# A nanobody against Thermus thermophilus RNA 2',3'-cyclic phosphodiesterase

The nanobody covers a mostly helical surface of RNA 2',3'-cyclic phosphodiesterase, where leucines, a proline and an alanine lie among charged side chains and a strand adds a glutamate.

Target sequence: MRLFYAVFLPEEVRAALVEAQTKVRPFRGWKPVPPHQLHLTLLFLGERPEEELPDYLALGHRLARLEAPFRARLRGTGYFPNEGTPRVWFAKAEAEGFLRLAEGLRAGVEELLGEEAVRIPGWDKPFKPHITLARRKAPAPRVPPVLFGLEWPVEGFALVRSELKPKGPVYTVLEKFSLRGEHGREQAQGPGERPEGD

Starting nanobody: EVQLVESGGGLVQPGGSLTLSCAASGFTGDEFIMAWYRQAPGKKRELVAGIDSRGSPFYMDSVKGRFTISRDNAKNSVYLQMNSLRAEDTAVYYCAAWDTRRVGRRYWGQGTLVTVSS

Predicted structure:
Amino acid sequence: MRLFYAVFLPEEVRAALVEAQTKVRPFRGWKPVPPHQLHLTLLFLGERPEEELPDYLALGHRLARLEAPFRARLRGTGYFPNEGTPRVWFAKAEAEGFLRLAEGLRAGVEELLGEEAVRIPGWDKPFKPHITLARRKAPAPRVPPVLFGLEWPVEGFALVRSELKPKGPVYTVLEKFSLRGEHGREQAQGPGERPEGD
Amino acid sequence: EVQLVESGGGLVQPGGSLTLSCAASGFTGDEFIMAWYRQAPGKKRELVAGIDSRGSPFYMDSVKGRFTISRDNAKNSVYLQMNSLRAEDTAVYYCAAWDTRRVGRRYWGQGTLVTVSS
């Protein structure tokens, strides 16, 4: 099964992203992401054996015990791989919590798979938190930049199954993980000492 | 100290029904994911069904619509109701648990044999 961890968006954030997607209407070479599929990927797992599913469910719950809800900000738009070769148009999203979740998930997968983790497609690429708005399918000019003024609470993330179909991917949420931890545990170390190793 | 004890395996005719039970001790139910695996002779162990700490079930396609997983957190127990049994369901069934507090920490039962034969 093809798996990834993702943050889904509240209605207010999705609506702002959908409004930005209207900017591609004059440029038929851009294919917008369907609104219900707008998300921020934390970690892509690729194609995994079904017997591993409980391991990834347990990892998600572990991180949810460690991380508190945090606020995120939408920033401006950008392109992958870059503005000179615009294949993917995206919205930038910022929060330290995205970095902590992605790093924790990556570390957990490396613990589960060891050296096999490097075989996951894109494993060596740096994590850049973003929300894909559209993909270029034919020649088209760059979309005018969009600046967002939104912040939102990130209260959880999900494990998602992706199935590739002729009309594009179909996503199934396998589990939602509610953040219920205390982020910045080292920052929260006060007069009391914490046990080492956990 | 975590222990998983399976019961309810046996011989059943095709189209019949069987309920497997797994009693867990040494942890609380809201900290563990519980699953059933099976291994037929000469085959790899495969995932059958699981249930998360919140009682949300998941099933593999081969058993979907025929098997129902449930849990009782008060008893730290998981149940697999198997209906419309087929010869290909013949296997040793293993209960398993994942500690959501520790990556890679999992526990296995000893297994219970299910034989589907006319």
């Amino acid at each position: 099964m093809r798996l990834f961890y993702a943050v889904f968006l509240p209605e207010e954030v999705r609506a702002a992203l959908v409004e930005a997607q209207t900017k591609v209407r004059p440029f038929r070479g851009w294919k917008p992401v369907p609104p219900h599929q707008l998300h921020l990927t934390l970690l892509f797992l690729g194609e995994r054996p079904e017997e591993e599913l409980p391991d990834y469910l347990a990892l998600g719950h572990r991180l949810a015990r460690l991380e508190a809800p945090f606020r995120a900000r939408l920033r401006g738009t950008g392109y992958f791989p870059n503005e000179g070769t615009p294949r993917v148009w995206f919205a930038k999203a910022e929060a330290e919590g995205f970095l902590r979740l992605a790093e924790g998930l990556r570390a957990g997968v490396e613990e589960l798979l060891g050296e096999e983790a490097v075989r996951i497609p894109g494993w060596d690429k740096p994590f850049k938190p973003h929300i894909t708005l559209a993909r270029r399918k034919a020649p088209a000019p760059r979309v005018p930049p969009v600046l967002f003024g939104l912040e939102w609470p990130v209260e959880g993330f999900a494990l998602v199954r992706s199935e590739l179909k002729p009309k594009g991917p179909v996503y199934t949420v396998l589990e939602k993980f509610s953040l219920r931890g205390e982020h910045g545990r080292e920052q929260a170390q006060g007069p009391g000492e914490r046990p080492e190793g956990d | 100290e975590v222990q998983l004890v399976e019961s309810g395996g046996g011989l059943v005719q095709p189209g019949g029904s069987l309920t497997l039970s797994c009693a867990a001790s040494g942890f609380t139910g809201d900290e563990f994911i519980m699953a059933w695996y099976r291994q037929a002779p000469g085959k790899k162990r495969e995932l059958v069904a699981g249930i998360d700490s919140r009682g949300s079930p998941f099933y593999m396609d081969s058993v979907k619509g025929r098997f129902t997983i449930s849990r009782d957190n008060a008893k730290n127990s998981v149940y697999l109701q198997m209906n419309s049994l087929r010869a290909e369901d013949t296997a040793v069934y293993y209960c398993a648990a994942w500690d959501t507090r520790r990556v890679g920490r999992r526990y296995w039962g000893q297994g219970t044999l299910v034989t589907v034969s006319s």

All structures and outcomes here are computed predictions, and no binding has been measured. Each step modifies the reference, meaning the best design so far. Numbering is sequential along each chain, with no antibody scheme, and residues belong to the binder unless marked as the target's.

## Step 1: F58L/V103S

Phe58 in CDR2 touches target Leu53 and Leu57, and Val103 in CDR3 meets target Arg62, Gly108, Glu111 and Leu112. Next to the reference, this variant is predicted to bind worse and is dropped. Leu58 keeps only target Leu53, and the small, polar Ser103 makes little contact. Lost nonpolar packing at either site may be responsible.

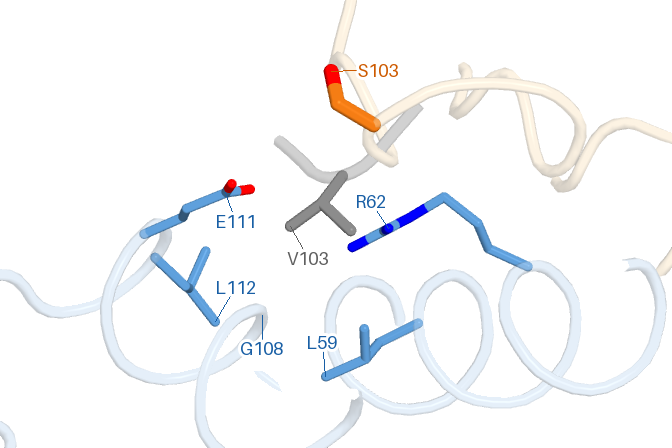
V103S near target Arg62 and Leu112, with the old side chain gray, the new one orange and target residues blue. Here and below, any dashes link polar atoms that lie close in one sampled model; only those that persist from model to model count as bonds in the text.

## Step 2: T100P/R101K

In CDR3, Thr100 rests against target Ala58 and His61, and Arg101 against target Arg65. Relative to the reference, T100P/R101K weakens the modelled interaction and is discarded. Backbone hydrogen bonds to target Arg65 and Arg62 replace that packing, perhaps because the rigid proline reshapes the loop.

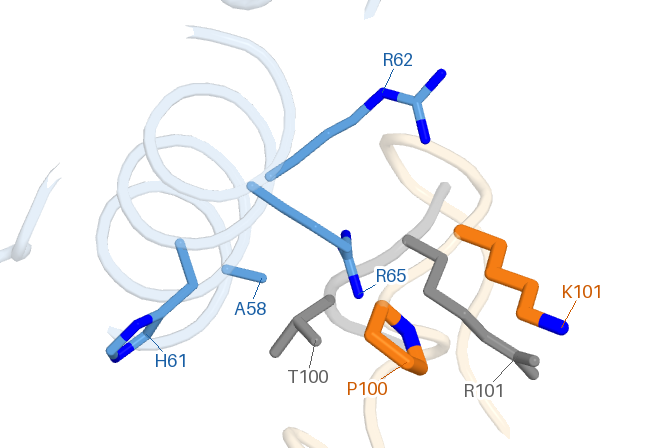
T100P/R101K with target Ala58, His61, Arg62 and Arg65.

## Step 3: F32Y/R54Q

Phe32 in CDR1 has no stable contact, while Arg54 in CDR2 lies near target Arg180. All told, the variant is predicted to bind slightly more strongly and becomes the reference. Neither new residue engages the target steadily. Relief of charge repulsion is a plausible reason, though neither change is tested alone.

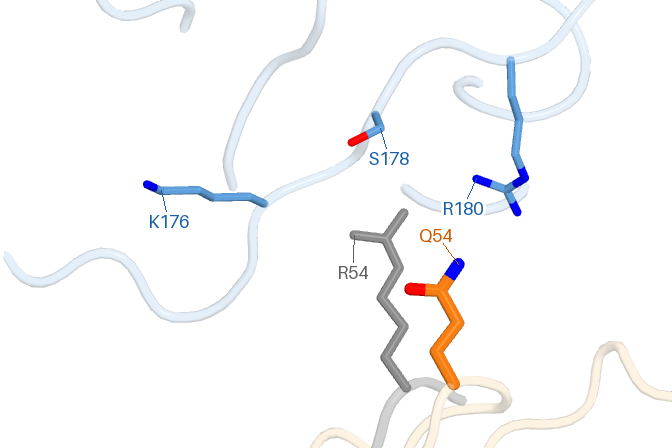
R54Q with target Lys176, Ser178 and Arg180.

## Step 4: I33R

Ile33 in CDR1 sits on target Leu57 and Ala58. The predicted grip of the I33R variant loosens sharply, so isoleucine stays. The complex cannot be placed reliably, leaving the new contacts unknown. A long, charged side chain probably fits poorly on this nonpolar patch.

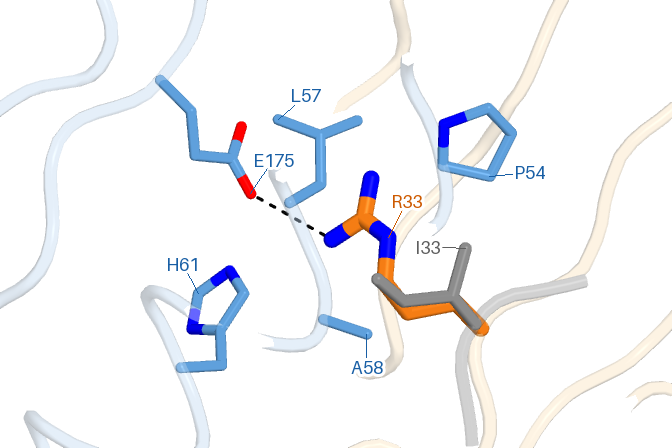
I33R with target Pro54, Leu57 and Ala58.

## Step 5: W98F

Trp98 in CDR3 covers target Pro54, Asp55 and Ala58, hydrogen-bonding to the aspartate. Predicted binding by the W98F variant surpasses that of the reference, and the change is kept. Phe98 retains target Pro54 and Asp55 without the hydrogen bond, while Val103 trades target Gly108 and Glu111 for Leu59. The smaller ring may let the loop seat better.

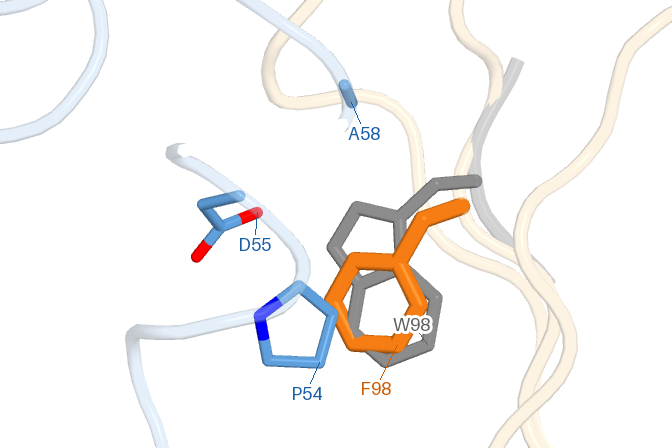
W98F with target Pro54, Asp55 and Ala58.

## Step 6: Q54R/S56R/F98W/R101K

Gln54 grazes target His61, Ser56 target Glu175, and Arg101 target Arg62 and Arg65; Phe98 lies on target Pro54 and Asp55. Next to the reference, the variant is expected to bind far worse and is dropped. Arg56 gains a salt bridge to target Glu175, but Arg54 again approaches target Arg180, and Thr100 loses its hydrogen bonds to target Arg65. Undoing W98F probably explains part of the loss.

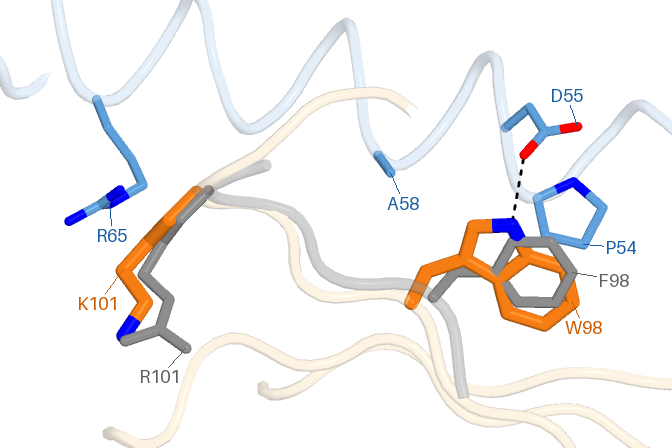
F98W/R101K with target Pro54, Asp55, Ala58 and Arg65.

## Step 7: E31L/I33V/F58R/V103I

Glu31 in CDR1 pairs with target Arg65, Ile33 and Phe58 share target Leu57, and Val103 touches target Ala58, Leu59, Arg62 and Leu112. Relative to the reference, these changes leave the modelled interaction about the same and are not kept. Val33 adds target Pro54, Ile103 adds target Gly108, and Arg58 turns to pair with target Glu175. These gains may offset the lost Glu31 salt bridge and Phe58 packing.

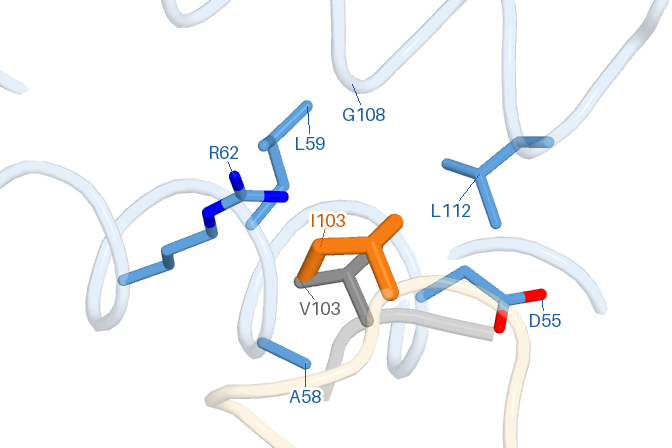
V103I with target Leu59, Gly108 and Leu112.

## Step 8: V103I/R106K

Val103 lies against target Leu59 and Leu112, and Arg106 in CDR3 forms a salt bridge with target Asp55. All told, the variant is predicted to bind much as before, so the reference stands. Both new residues keep the same partners, as might be expected when their chemistry is conserved.

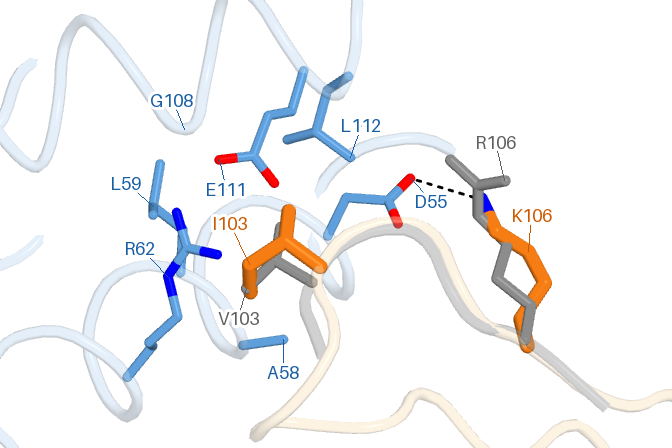
V103I/R106K with target Asp55, Leu59 and Leu112.

## Step 9: I33V/D52T/T100V/V103I

Ile33, Thr100 and Val103 all touch target Ala58, Thr100 also hydrogen-bonds to target Arg65, and Asp52 in CDR2 sits near the like-charged target Glu175. The predicted grip tightens, and all four changes carry forward. Thr52 touches target Leu57 and, along with Ser56, hydrogen-bonds to target Glu175. Val100 gives up the threonine's bonds but adds target Arg62, while Val33 and Ile103 add target Pro54 and Gly108. Since I33V and V103I appeared earlier without a gain, reduced repulsion at 52 or nonpolar packing at 100 is the likelier cause.

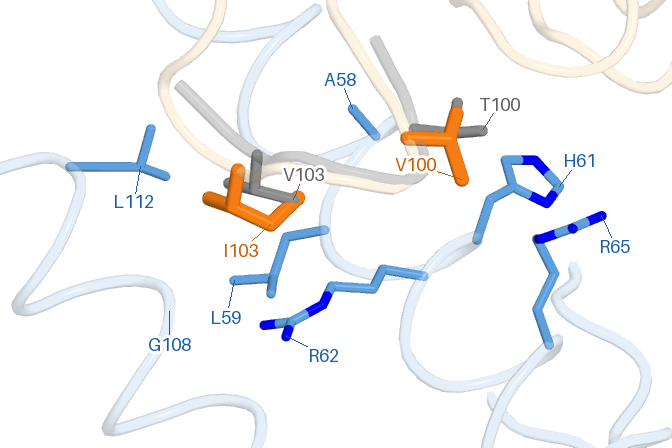
T100V/V103I with target Ala58, His61, Arg62 and Leu112.

## Step 10: I103V

Ile103 contacts target Ala58, Leu59, Arg62, Gly108 and Leu112. Computed binding by the I103V variant resembles that of the reference, which stays. Valine still reaches target Leu59, Arg62 and Leu112, suggesting that these contacts suffice.

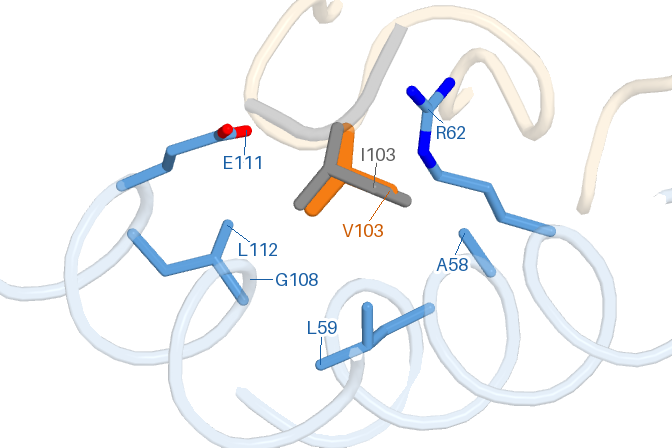
I103V with target Leu59, Arg62 and Leu112.

## Step 11: F58V

Phe58 spans target Leu53, Pro54 and Leu57. Next to the reference, the F58V variant is predicted to bind about equally well and is not adopted. Valine keeps both leucine contacts, so the aromatic ring seems dispensable.

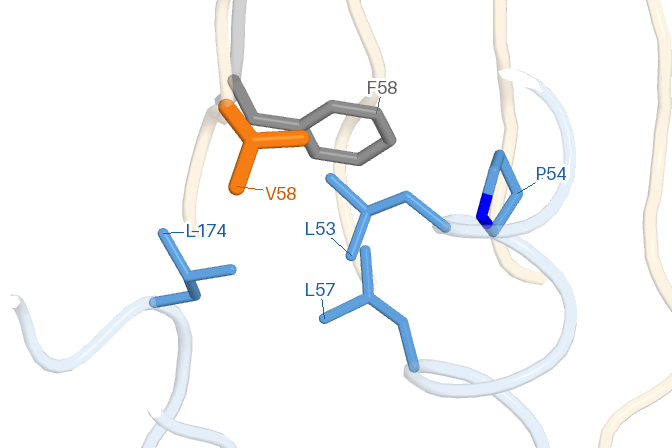
F58V with target Leu53, Pro54 and Leu57.

## Step 12: E31F/S53L/Q54N/I103V

Glu31 pairs with target Arg65, Gln54 and more lightly Ser53 touch target His61, and Ile103 meets target Leu59 and Leu112. Relative to the reference, which is retained, the modelled interaction is neither clearly stronger nor weaker. Phe31 leans on target Arg65 and Leu53 on target His61, while Asn54 hydrogen-bonds to target Glu175 and the Lys176 backbone. These contacts may only compensate for the lost salt bridge.

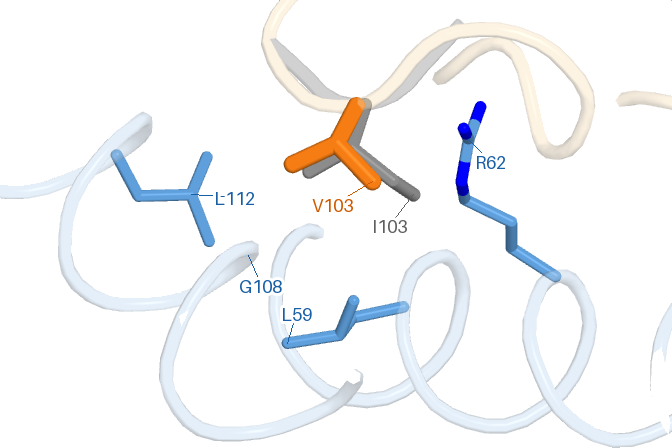
I103V near target Leu59 and Leu112, with the old binder overlaid on the new pose.

## Step 13: E31F/Q54N/G55D/S56I

Glu31, Gln54 and Ser56 engage target Arg65, His61 and Glu175 respectively, while Gly55 has no regular partner. All told, the variant is predicted to bind slightly more weakly and is set aside. Phe31 and Ile56 replace polar bonds with packing, and Asn54 only brushes the target. Asp55 finds no steady contact, so the lost bonds may go uncompensated.

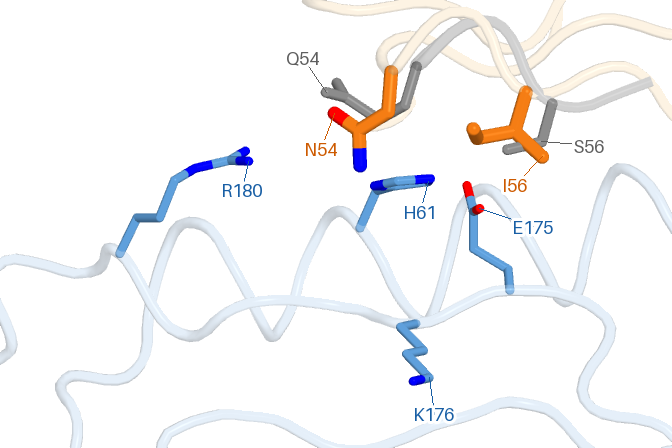
Q54N/S56I with target His61, Glu175, Lys176 and Arg180.

## Step 14: S56H/V100Y

Ser56 hydrogen-bonds to target Glu175, and Val100 fits against target Ala58, His61 and Arg62. The modelled grip loosens, and the reference stays. His56 preserves the bond, but Tyr100 loses target Arg62 and Thr52 loses target Glu175. Extra bulk at either site may displace neighbouring residues.

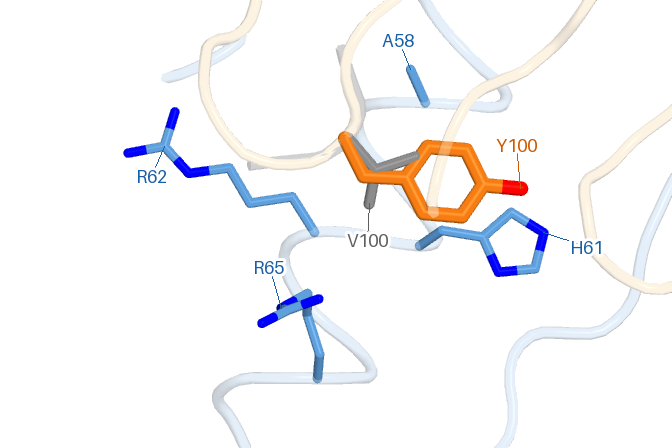
V100Y with target Ala58, His61 and Arg62.

## Step 15: V100D

Val100 offers a nonpolar surface to target Ala58, His61 and Arg62. Predicted binding by the V100D variant slightly trails that of the reference, so valine remains. Asp100 forms a salt bridge with target Arg65, which apparently does not quite repay the lost packing.

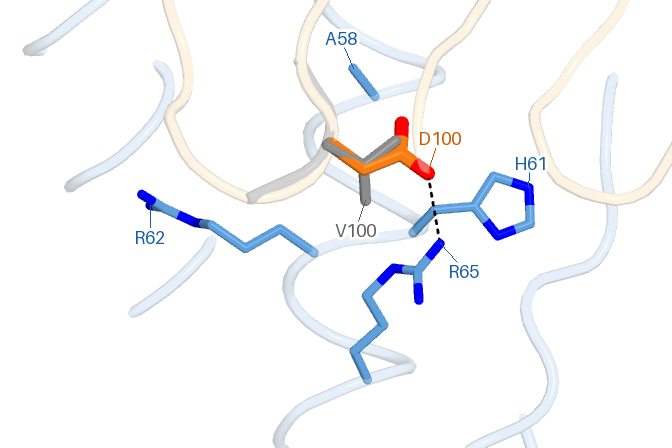
V100D with target Ala58, His61 and Arg65.

## Step 16: S53L/S56K/F58V/R106W

Ser53 skims target His61, Ser56 bonds to target Glu175, Phe58 covers target Leu53, Pro54 and Leu57, and Arg106 pairs with target Asp55. Next to the reference, the variant is expected to bind worse and is discarded. Leu53 engages target His61 and Lys56 the backbone of target Val173, but Val58 keeps only target Leu53. Trp106 hydrogen-bonds to target Asp55 without balancing its charge, a possible contributor to the loss.

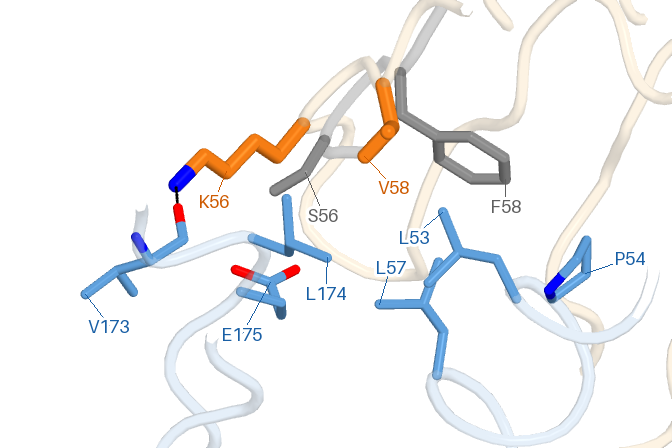
S56K/F58V with target Leu53, Leu57, Val173 and Glu175.

## Step 17: E31L/S53L/Q54N/R106K

Glu31 and Arg106 pair with target Arg65 and Asp55, while Ser53 and Gln54 lie by target His61. Relative to the reference, these changes leave the predicted interaction much the same and are not kept. Lys106 preserves its salt bridge, whereas Leu31 only rests on target Arg65. Leu53 and Asn54 repeat their step 12 contacts, perhaps making up the difference.

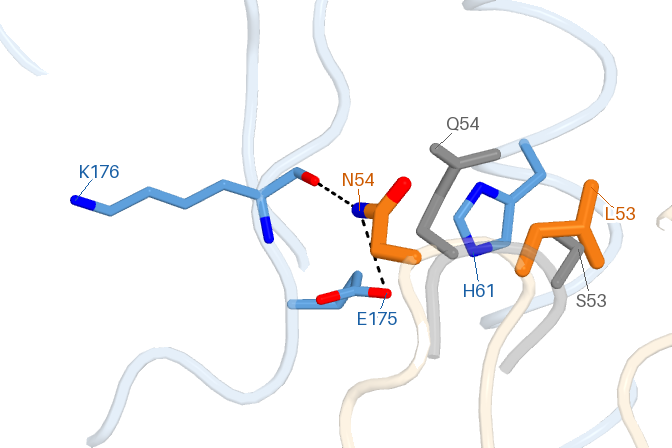
S53L/Q54N with target His61, Glu175 and Lys176.

## Final design: F32Y/I33V/D52T/R54Q/W98F/T100V/V103I

The step 9 design is the best overall. It is predicted to bind far better than the start, and its interface is modelled with confidence.

Final sequence: EVQLVESGGGLVQPGGSLTLSCAASGFTGDEYVMAWYRQAPGKKRELVAGITSQGSPFYMDSVKGRFTISRDNAKNSVYLQMNSLRAEDTAVYYCAAFDVRRIGRRYWGQGTLVTVSS

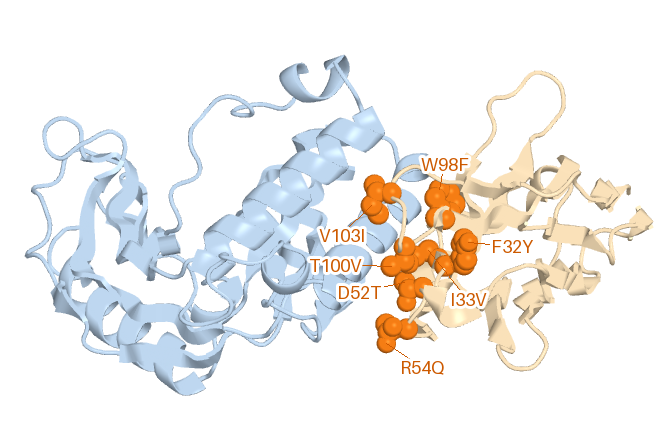
The final complex, with the target pale blue, the binder pale orange and side chains that differ from the start as orange spheres.

## What the target wants

The predictions favor moderately sized nonpolar side chains on the target's helical patch: Val33 on target Leu57 and Ala58, Phe98 on target Pro54, Val100 against target Ala58 and His61, and isoleucine or valine at 103 against target Leu59 and Leu112. Position 58 accepts phenylalanine or valine. The framework residues Tyr37, Leu47 and Met60, never varied, together cover target Glu50, Glu51, Leu53 and Pro54.

Around this patch, the favored designs have a positive residue at 106 for target Asp55, small neutral hydrogen bonders at 52 and 56 for target Glu175, and a neutral residue at 54. These preferences rest on combined changes and are less certain.

The predictions argue strongly against arginine at 33, plainly against tryptophan at 98 and mildly against aspartate at 100. Arginine at 54, proline or tyrosine at 100, serine at 103 and tryptophan at 106 are also suspect, though none is tested alone.